F18 is the only phenylalanine in this site on the target, and the starting binder meets it with a tyrosine. Binder Y4 packs on target F18 and hydrogen-bonds to Q80. The target is a zinc-ribbon domain-containing protein from Oscillospiraceae, and the binder is a 67-residue minibinder.

Target: MSILDDVMVNAKAAIDDFGKKATDIADSSVLAISANNIKNEIEKKYTELGRIYYNEVKSGSLDLDDLEDLTGEIDILMEQLHAVQAKRASMRNRKICPKCKNAVPKDSSFCNKCGASLEEESED

Starting binder: SMSYNEVLREAADFLEENPTEEALDIALDFVRENVEDDLLKYAIKIIRNVFKIARRRHRRRLRRRAQ

Folding the sequences together gives this model.
């Protein structure tokens, strides 16, 4: 069954998009390219999700497992994007607000976008 | 040593073969030992997602064999 096998191949490919270049922590331009590539791949998956849904509805054969598999691929890509963005923020001496995901100065006590406290008994 | 990609790929390959809860625990320990602290939470979430995918694939194969 092609889509079932494709999901594991695609999950592994999503892992590969980040890893090799992420070990080069001194090169922020490589991380920016990786982030853009991951964003583009996510958009392709959104398109595929809609296409699969439409085709299976029109054929009367909607299979939610196909959709769940594809959302799993998207979730992996989303986590890779978050990892790349976190690495980029740390290279710019910034950190990510856990509430709104905004990049803020590393020594901030509060998120300047959403106002969340960034101090939880840890030193900055 | 192993890059972030190599660690995650190895863990994913391991889980694809036999996606049991015990295998997940082994894979997560491997990730904790080999992924840098500031990437660790993303790596753990990725491996848990790979496990869910592999688990679903395995269950679908078992259902087909039972029919």
């Amino acid at each position: 069954m092609s889509i079932l096998d494709d999901v594991m191949v695609n999950a592994k490919a999503a892992i590969d998009d980040f890893g090799k270049k992420a070990t080069d922590i001194a090169d922020s331009s490589v991380l920016a390219i990786s982030a853009n590539n991951i964003k583009n791949e996510i958009e392709k998956k959104y398109t595929e999700l809609g296409r699969i849904y439409y085709n299976e509805v029109k054929s009367g054969s909607l299979d939610l497992d196909d959709l769940e598999d594809l959302t799993g691929e998207i979730d992996i890509l989303m986590e890779q994007l978050h990892a790349v963005q976190a690495k980029r923020a740390s290279m710019r001496n910034r950190k990510i607000c856990p509430k709104c995901k905004n990049a803020v100065p590393k020594d901030s006590s509060f998120c300047n976008k959403c106002g969340a406290s960034l101090e939880e008994e840890s030193e900055d | 040593s192993m890059s972030y990609n190599e660690v995650l790929r190895e863990a994913a390959d391991f889980l694809e073969e036999n996606p049991t809860e015990e295998a997940l625990d082994i894979a997560l320990d491997f990730v904790r030992e080999n992924v840098e602290d500031d990437l660790l939470k993303y790596a753990i979430k990725i491996i848990r997602n790979v496990f869910k995918i592999a688990r679903r694939r395995h269950r679908r194969r078992l259902r087909r064999r039972a029919q």

Around F18, the target's helices offer a mixed surface: apolar residues such as I15, I76, A83 and A86, basic K12 and K87, and an acidic stretch at D65, E68 and D69. The binder covers it mainly with helix 1 and helix 3. Structures and outcomes here are all computed; nothing has been measured in a laboratory. Each variant is judged against the running best, the design that carries forward until another replaces it.

### N49→T

What happens when helix 3 of the binder changes N49→T? In the starting design, N49 packs on target I76.

Prediction: The variant outperforms the start in silico and becomes the running best. T49 still packs on I76 and now also reaches G72. A likely reason is that threonine's methyl group suits this apolar spot better than asparagine's polar amide.

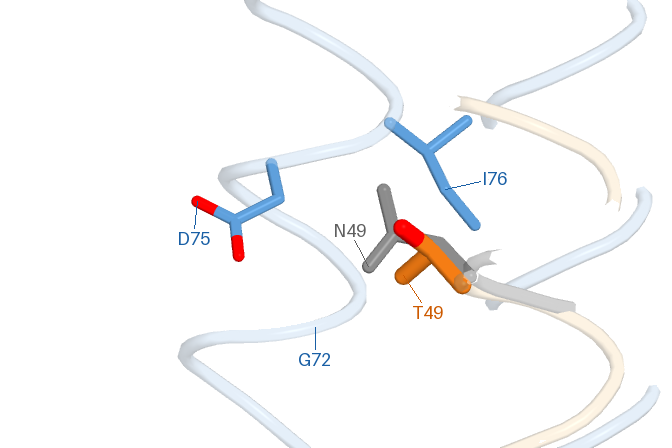
N49→T, with the old side chain in gray, the new one in orange and target residues G72, D75 and I76 in blue. The close-ups each come from a single predicted structure, whose polar contacts are dashed; the description keeps to bonds found in a majority of the models.

### L39→R

What does L39→R do, also in helix 3? L39 packs on target A83.

Prediction: Computed binding goes down sharply, and the running best stays. R39 holds no steady contact with the target, and the neighboring salt bridge from binder E36 to target K87 disappears. Probably a charged arginine cannot replace leucine's apolar contact with A83.

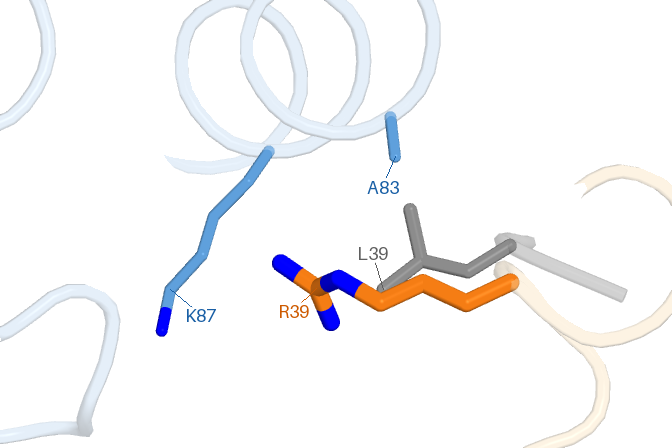
L39→R beside target residues A83 and K87.

### E16→L with I46→W

What if two changes arrive together, E16→L in helix 1 and I46→W in helix 3? E16 packs on target M8 and forms a salt bridge with K12. I46 packs on I15, I76, E79 and Q80.

Prediction: The variant is expected to be a much weaker binder, so it is dropped. L16 turns to target I3 and L4, giving up the salt bridge, while W46 touches M8, I76 and E79 but loses I15 and Q80. The binder also shifts. Tryptophan may be too bulky for isoleucine's place, though the pair does not show which change costs more.

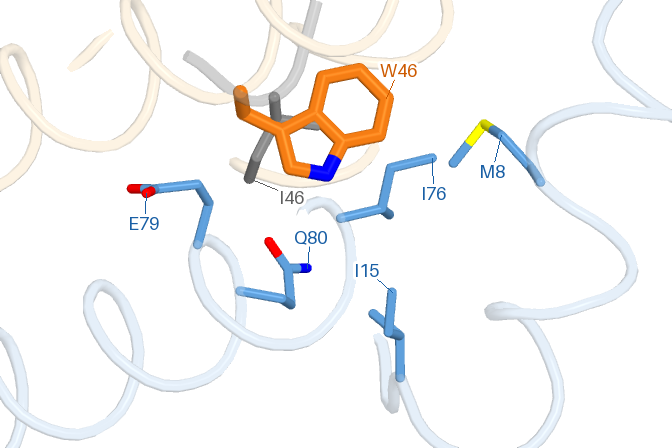
I46→W, with target residues M8, I15, I76, E79 and Q80.

### Y42→I

How does the running best respond to Y42→I in helix 3? Y42 packs on target H82, A83 and A86.

Prediction: It underperforms in silico by a wide margin, and Y42 stays. I42 keeps A83 and picks up E79, but H82 and A86 are lost. The pose moves, taking away L39's packing on A83 and E36's salt bridge with K87. The smaller, non-aromatic side chain probably covers too little of this surface.

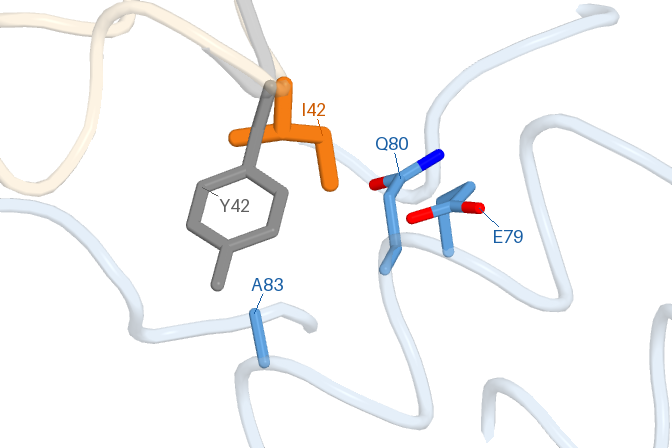
Y42→I near target residues E79, Q80 and A83, with the old binder laid onto the new pose.

### L8→V with R56→E

What follows from L8→V in helix 1 and R56→E in helix 3? L8 packs on target I15. R56 packs on D65 and E68 and forms salt bridges with E68 and D69.

Prediction: Computed binding goes down by a large amount, and neither change is kept. V8 has only a marginal contact with L4, and E56 now sits near D65 and E68 with the same charge. Repulsion at 56 is a plausible cause, but the shorter side chain at 8 may contribute too.

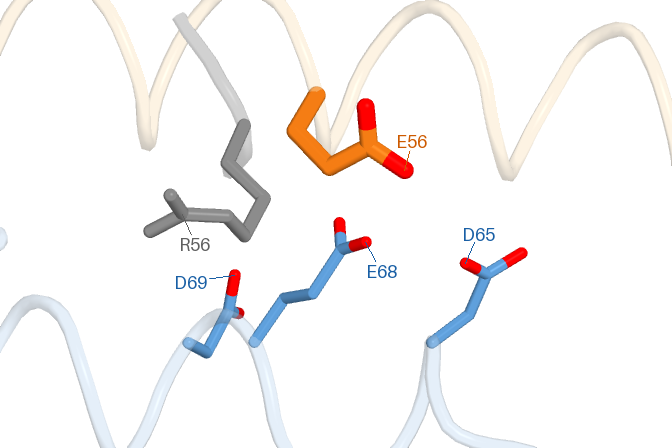
R56→E facing target residues D65, E68 and D69.

### I46→E with R63→K

Can helix 3 take I46→E together with R63→K? I46 packs on target I15, I76, E79 and Q80, and R63 forms a salt bridge with D65.

Prediction: This variant is expected to be a weaker binder, and the running best holds. E46 keeps only I76, and K63 makes no lasting contact. The pose shifts, bringing binder S3 and N5 into hydrogen bonds with target D16, yet the ranking still falls. An acid is probably a poor substitute for isoleucine on this apolar patch, though R63→K is not ruled out as a contributor.

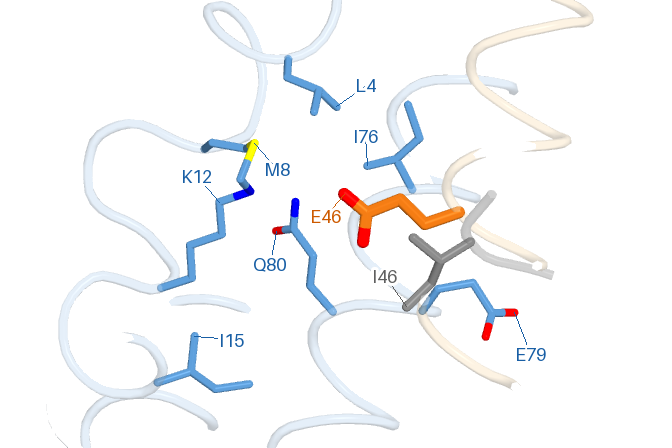
I46→E, with target residues L4, M8, K12, I15, I76, E79 and Q80.

### A27→V with D38→L

What do A27→V in helix 2 and D38→L in helix 3 do? A27 has no steady contact with the target, and D38 only grazes S90.

Prediction: The pair outperforms the running best in silico and replaces it. V27 still makes no target contact, while L38 packs on target A86 and K87. That new apolar contact is the likelier source of the gain, although the pair leaves the credit unsettled.

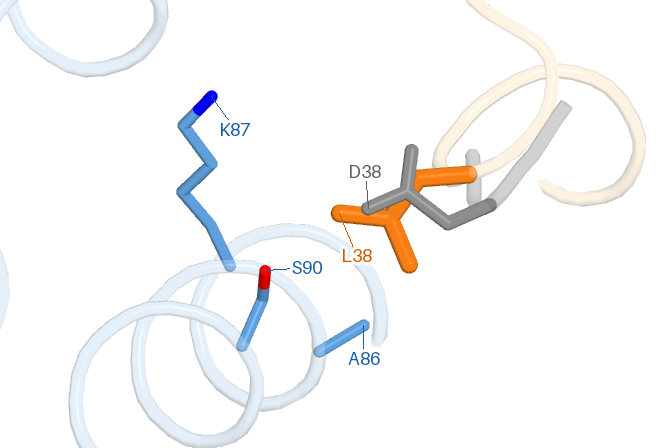
D38→L, with target residues A86, K87 and S90.

### L38→I with R56→I

What if both positions become isoleucine, L38→I and R56→I? L38 packs on target A86 and K87. R56 packs on D65 and E68, with salt bridges to E68 and D69.

Prediction: Computed binding is essentially level, so the running best is retained. I38 keeps K87 but not A86. I56 still packs on D65 and E68 without any salt bridge. The pose also shifts, and L8 loses I15. These contacts do not clearly explain the even result.

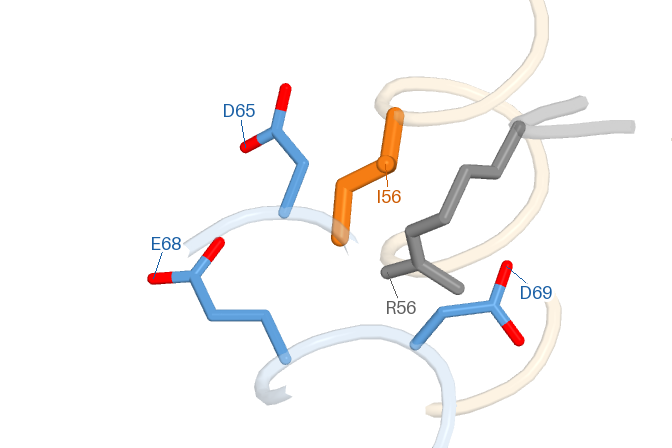
R56→I against target residues D65, E68 and D69.

### L8→Y with I46→V

How do L8→Y and I46→V fare together? L8 packs on target I15, and I46 packs on I15, I76, E79 and Q80.

Prediction: The variant underperforms in silico and is set aside. Y8 packs on L4 and Q80 instead, V46 keeps only I76 and E79, and Y4 loses its hydrogen bond to Q80 as the pose shifts. Neither new side chain packs on I15, which may be part of the cost.

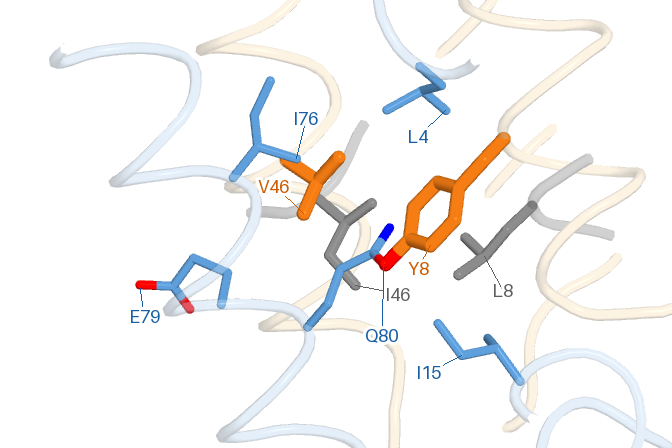
I46→V and L8→Y, with target residues L4, I15, I76, E79 and Q80.

### E10→A with L38→D

What is the effect of E10→A in helix 1 and L38→D in helix 3? E10 makes no steady target contact, while L38 packs on A86 and K87.

Prediction: Computed binding goes down, and L38 remains. A10 is as detached from the target as E10 was, and D38 finds no steady contact either. Loss of leucine's apolar packing is the likely reason, with a small doubt left by the paired change.

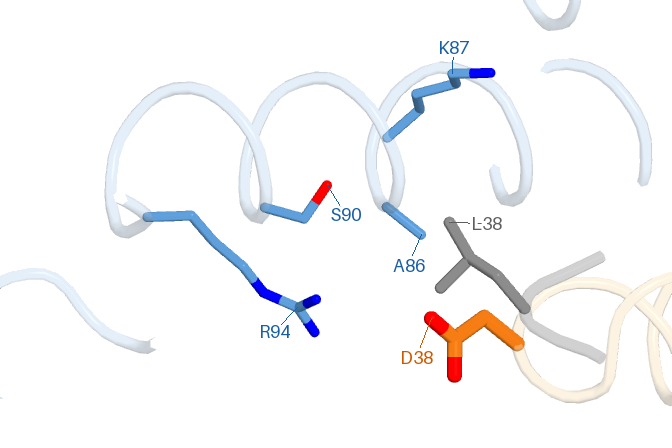
L38→D near target residues A86, K87, S90 and R94.

### R9→L with I53→L

What do two leucines do, R9→L in helix 1 and I53→L in helix 3? R9 packs on target K12, which shares its charge, and forms a salt bridge with D16. I53 packs on V7 and G72.

Prediction: The variant is expected to be a stronger binder and becomes the running best. L9 packs on K12 and I15, and L53 keeps V7 and G72. Removing the like charge beside K12 may outweigh the lost salt bridge, but the two changes are not separated.

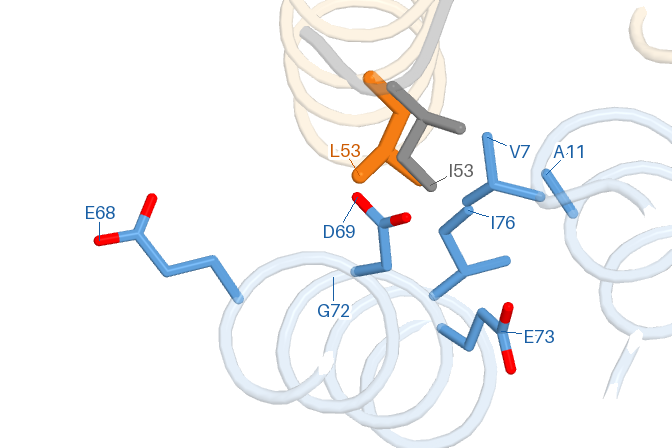
I53→L, with target residues V7, A11, E68, D69, G72, E73 and I76.

### E16→F with T49→K

What happens with E16→F and T49→K? E16 packs on target M8 and forms a salt bridge with K12, though it also lies near D6, another acid. T49 packs on G72 and I76.

Prediction: The result is a virtual tie, and the running best stays. F16 packs on V7, M8 and A11, while K49 packs on D75 and I76 and forms a salt bridge with D75. These gains may be offset by the lost K12 salt bridge and G72 contact.

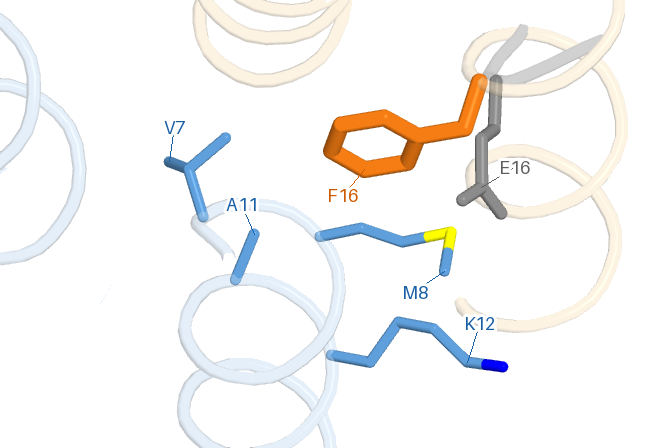
E16→F among target residues V7, M8, A11 and K12.

### N5→S with T49→K

And if T49→K is paired with N5→S in helix 1? N5 lightly touches target residues from I15 to T23, plus Q80. T49 packs on G72 and I76.

Prediction: Computed binding goes down, and both changes are dropped. S5 hydrogen-bonds to D16, and K49 forms a salt bridge with D75. The pose shifts, however: L8 loses I15, L9 loses K12, and D13 loses its salt bridge with K12. Those losses in helix 1 may outweigh the new polar contacts.

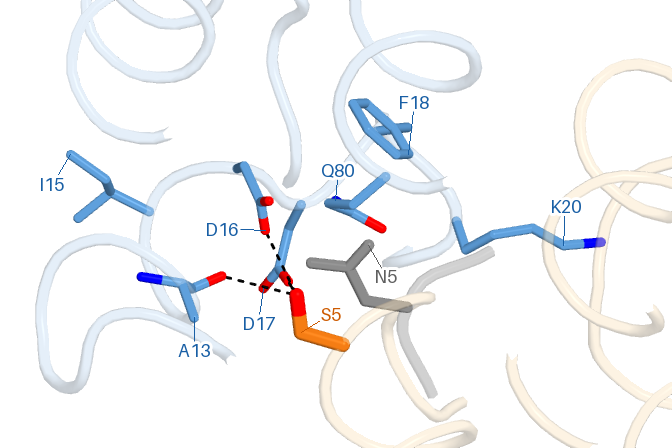
N5→S, with target residues A13, I15, D16, D17, F18, K20 and Q80.

### I46→Q with R56→Y

What if helix 3 changes I46→Q and R56→Y? I46 packs on target I15, I76, E79 and Q80. R56 packs on E68, forms salt bridges with D65, E68 and D69, and its side chain hydrogen-bonds to the backbone of D65.

Prediction: The variant underperforms in silico by a large margin. The model finds no placement it trusts, so the new contacts cannot be read. Polar glutamine on the apolar patch is one possible cause; loss of arginine's charge is another.

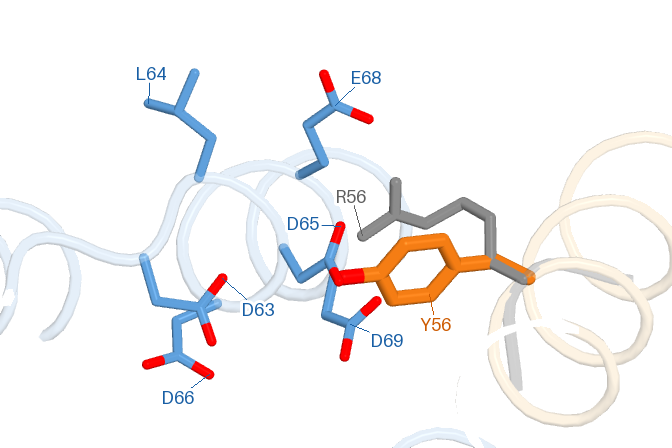
R56→Y, laid onto the earlier design's pose, with target residues D63, L64, D65, D66, E68 and D69.

### L8→K with L38→Y

How do L8→K and L38→Y behave together? L8 packs on target I15, and L38 packs on A86 and K87.

Prediction: This is expected to be a far weaker binder, and the running best holds. Y38 keeps A86 and K87 and adds S90, but K8 has no steady contact. The pose shifts, and L9 loses both K12 and I15. A charged lysine in leucine's place is the likelier problem, though not an isolated one.

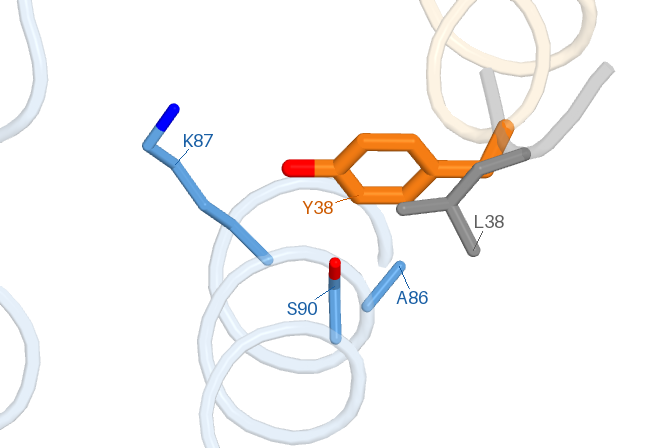
L38→Y, with target residues A86, K87 and S90.

### N5→S with L53→I

What do N5→S and L53→I do? N5 has only light contacts around I15 and D16, and L53 packs on V7 and G72.

Prediction: Computed binding goes down, so L53 and N5 remain. S5 packs on I15 and hydrogen-bonds to D16, while I53 trades V7 for I3. The pose shifts, and both L8 and L9 lose I15. The weakened apolar contact in helix 1 may matter most, but the pair hides which change starts it.

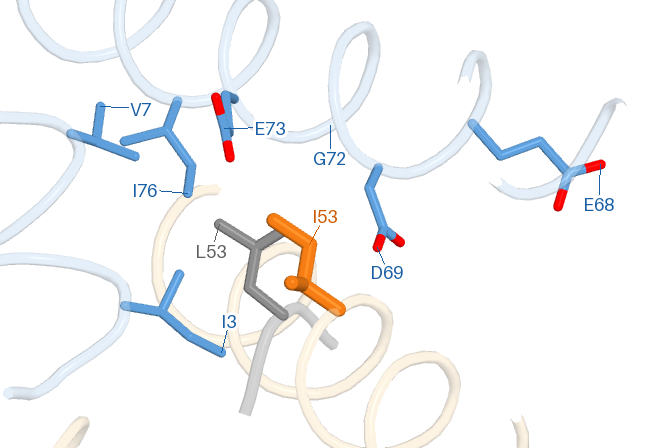
L53→I, with target residues I3, V7, E68, D69, G72, E73 and I76.

### Y42→F with A54→R

What about Y42→F alongside A54→R? Y42 packs on target H82, A83 and A86, and A54 packs on M8.

Prediction: The variant underperforms in silico and is not kept. F42 holds all three of tyrosine's contacts, whereas R54 leaves M8 and only brushes S2. The pose shifts, and E16 loses its salt bridge with K12. Arginine's size and charge at 54 are the likelier burden, but the test is not clean.

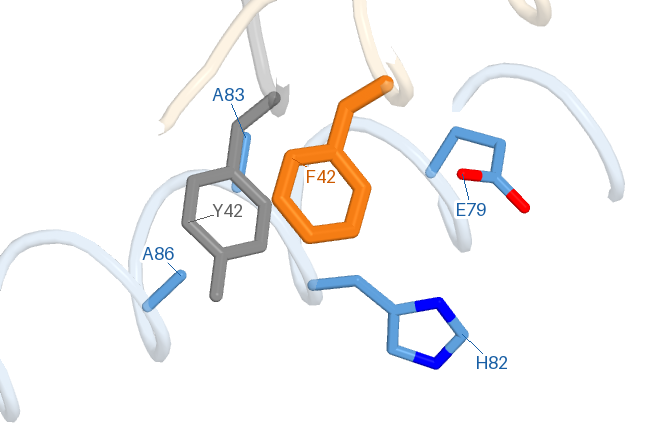
Y42→F, with target residues E79, H82, A83 and A86.

### I46→S with R56→K

Can I46→S and R56→K be accommodated? I46 packs on target I15, I76, E79 and Q80, and R56 binds the acidic group D65, E68 and D69.

Prediction: Computed binding goes down steeply, again without a trustworthy pose, so contacts offer no explanation. Lysine keeps the positive charge at 56, which makes small, polar serine at 46 the more likely trouble.

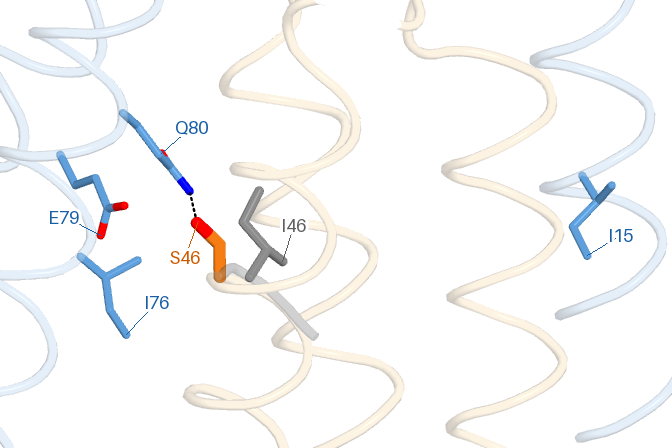
I46→S, with target residues I15, I76, E79 and Q80.

### L8→F with I46→D

What results from L8→F and I46→D? L8 packs on target I15, and I46 packs on I15, I76, E79 and Q80.

Prediction: The variant is expected to be a much weaker binder, and the running best stands. No reliable pose emerges. Aspartate's charge on an apolar patch, close to target E79, is a reasonable suspect, but L8→F could also contribute.

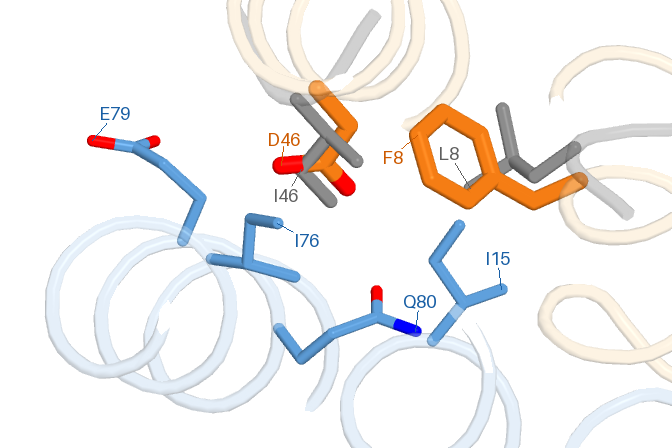
I46→D and L8→F, laid onto the earlier design's pose, with target residues I15, I76, E79 and Q80.

### What this target wants

The overall best is the design that arose from R9→L with I53→L. It also carries N49→T, A27→V and D38→L, and it is predicted to be a far stronger binder than the start.

Final binder: SMSYNEVLLEAADFLEENPTEEALDIVLDFVRENVEDLLLKYAIKIIRTVFKLARRRHRRRLRRRAQ

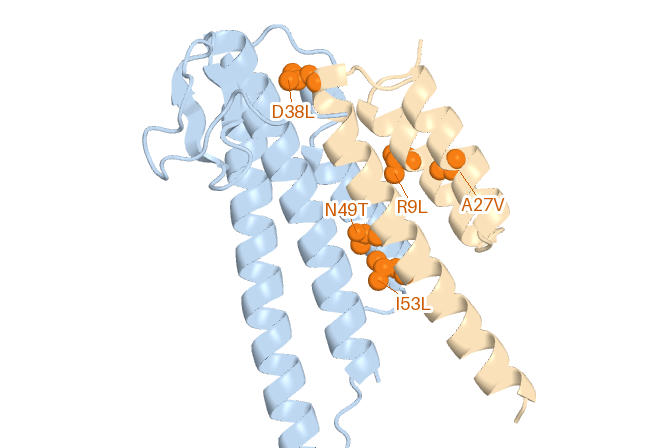
The whole final complex, with the target in pale blue, the binder in pale orange and the side chains that differ from the start as orange spheres.

The predictions favor an apolar core on helix 3. Position 46 wants isoleucine: tryptophan, valine and every polar or acidic replacement there fall behind, though always with a second change present. L39 should stay apolar, since arginine alone costs a great deal. Position 42 wants an aromatic ring over H82, A83 and A86; isoleucine alone fails badly, while phenylalanine keeps the contacts but is tested only beside A54→R. Leucine suits 38, where aspartate ranks lower and isoleucine comes out level in a pair.

On helix 1, leucine at 8 and 9 meets I15. Every variant that changes L8 ranks lower, but always in company. Position 49 favors a small threonine over asparagine; lysine there ties in one pair and loses in another. L53 appears to suit its place, though its evidence is also paired.

Facing D65, E68 and D69, basic residues at 56, 60 and 63 are sensible, and an acid at 56 is best avoided. Even so, R56→I in a level pair suggests that this arginine is not indispensable. Above all, the predictions advise against putting charge where I15, I76 and A83 are covered, and against trusting a new polar contact if the pose shifts to make it.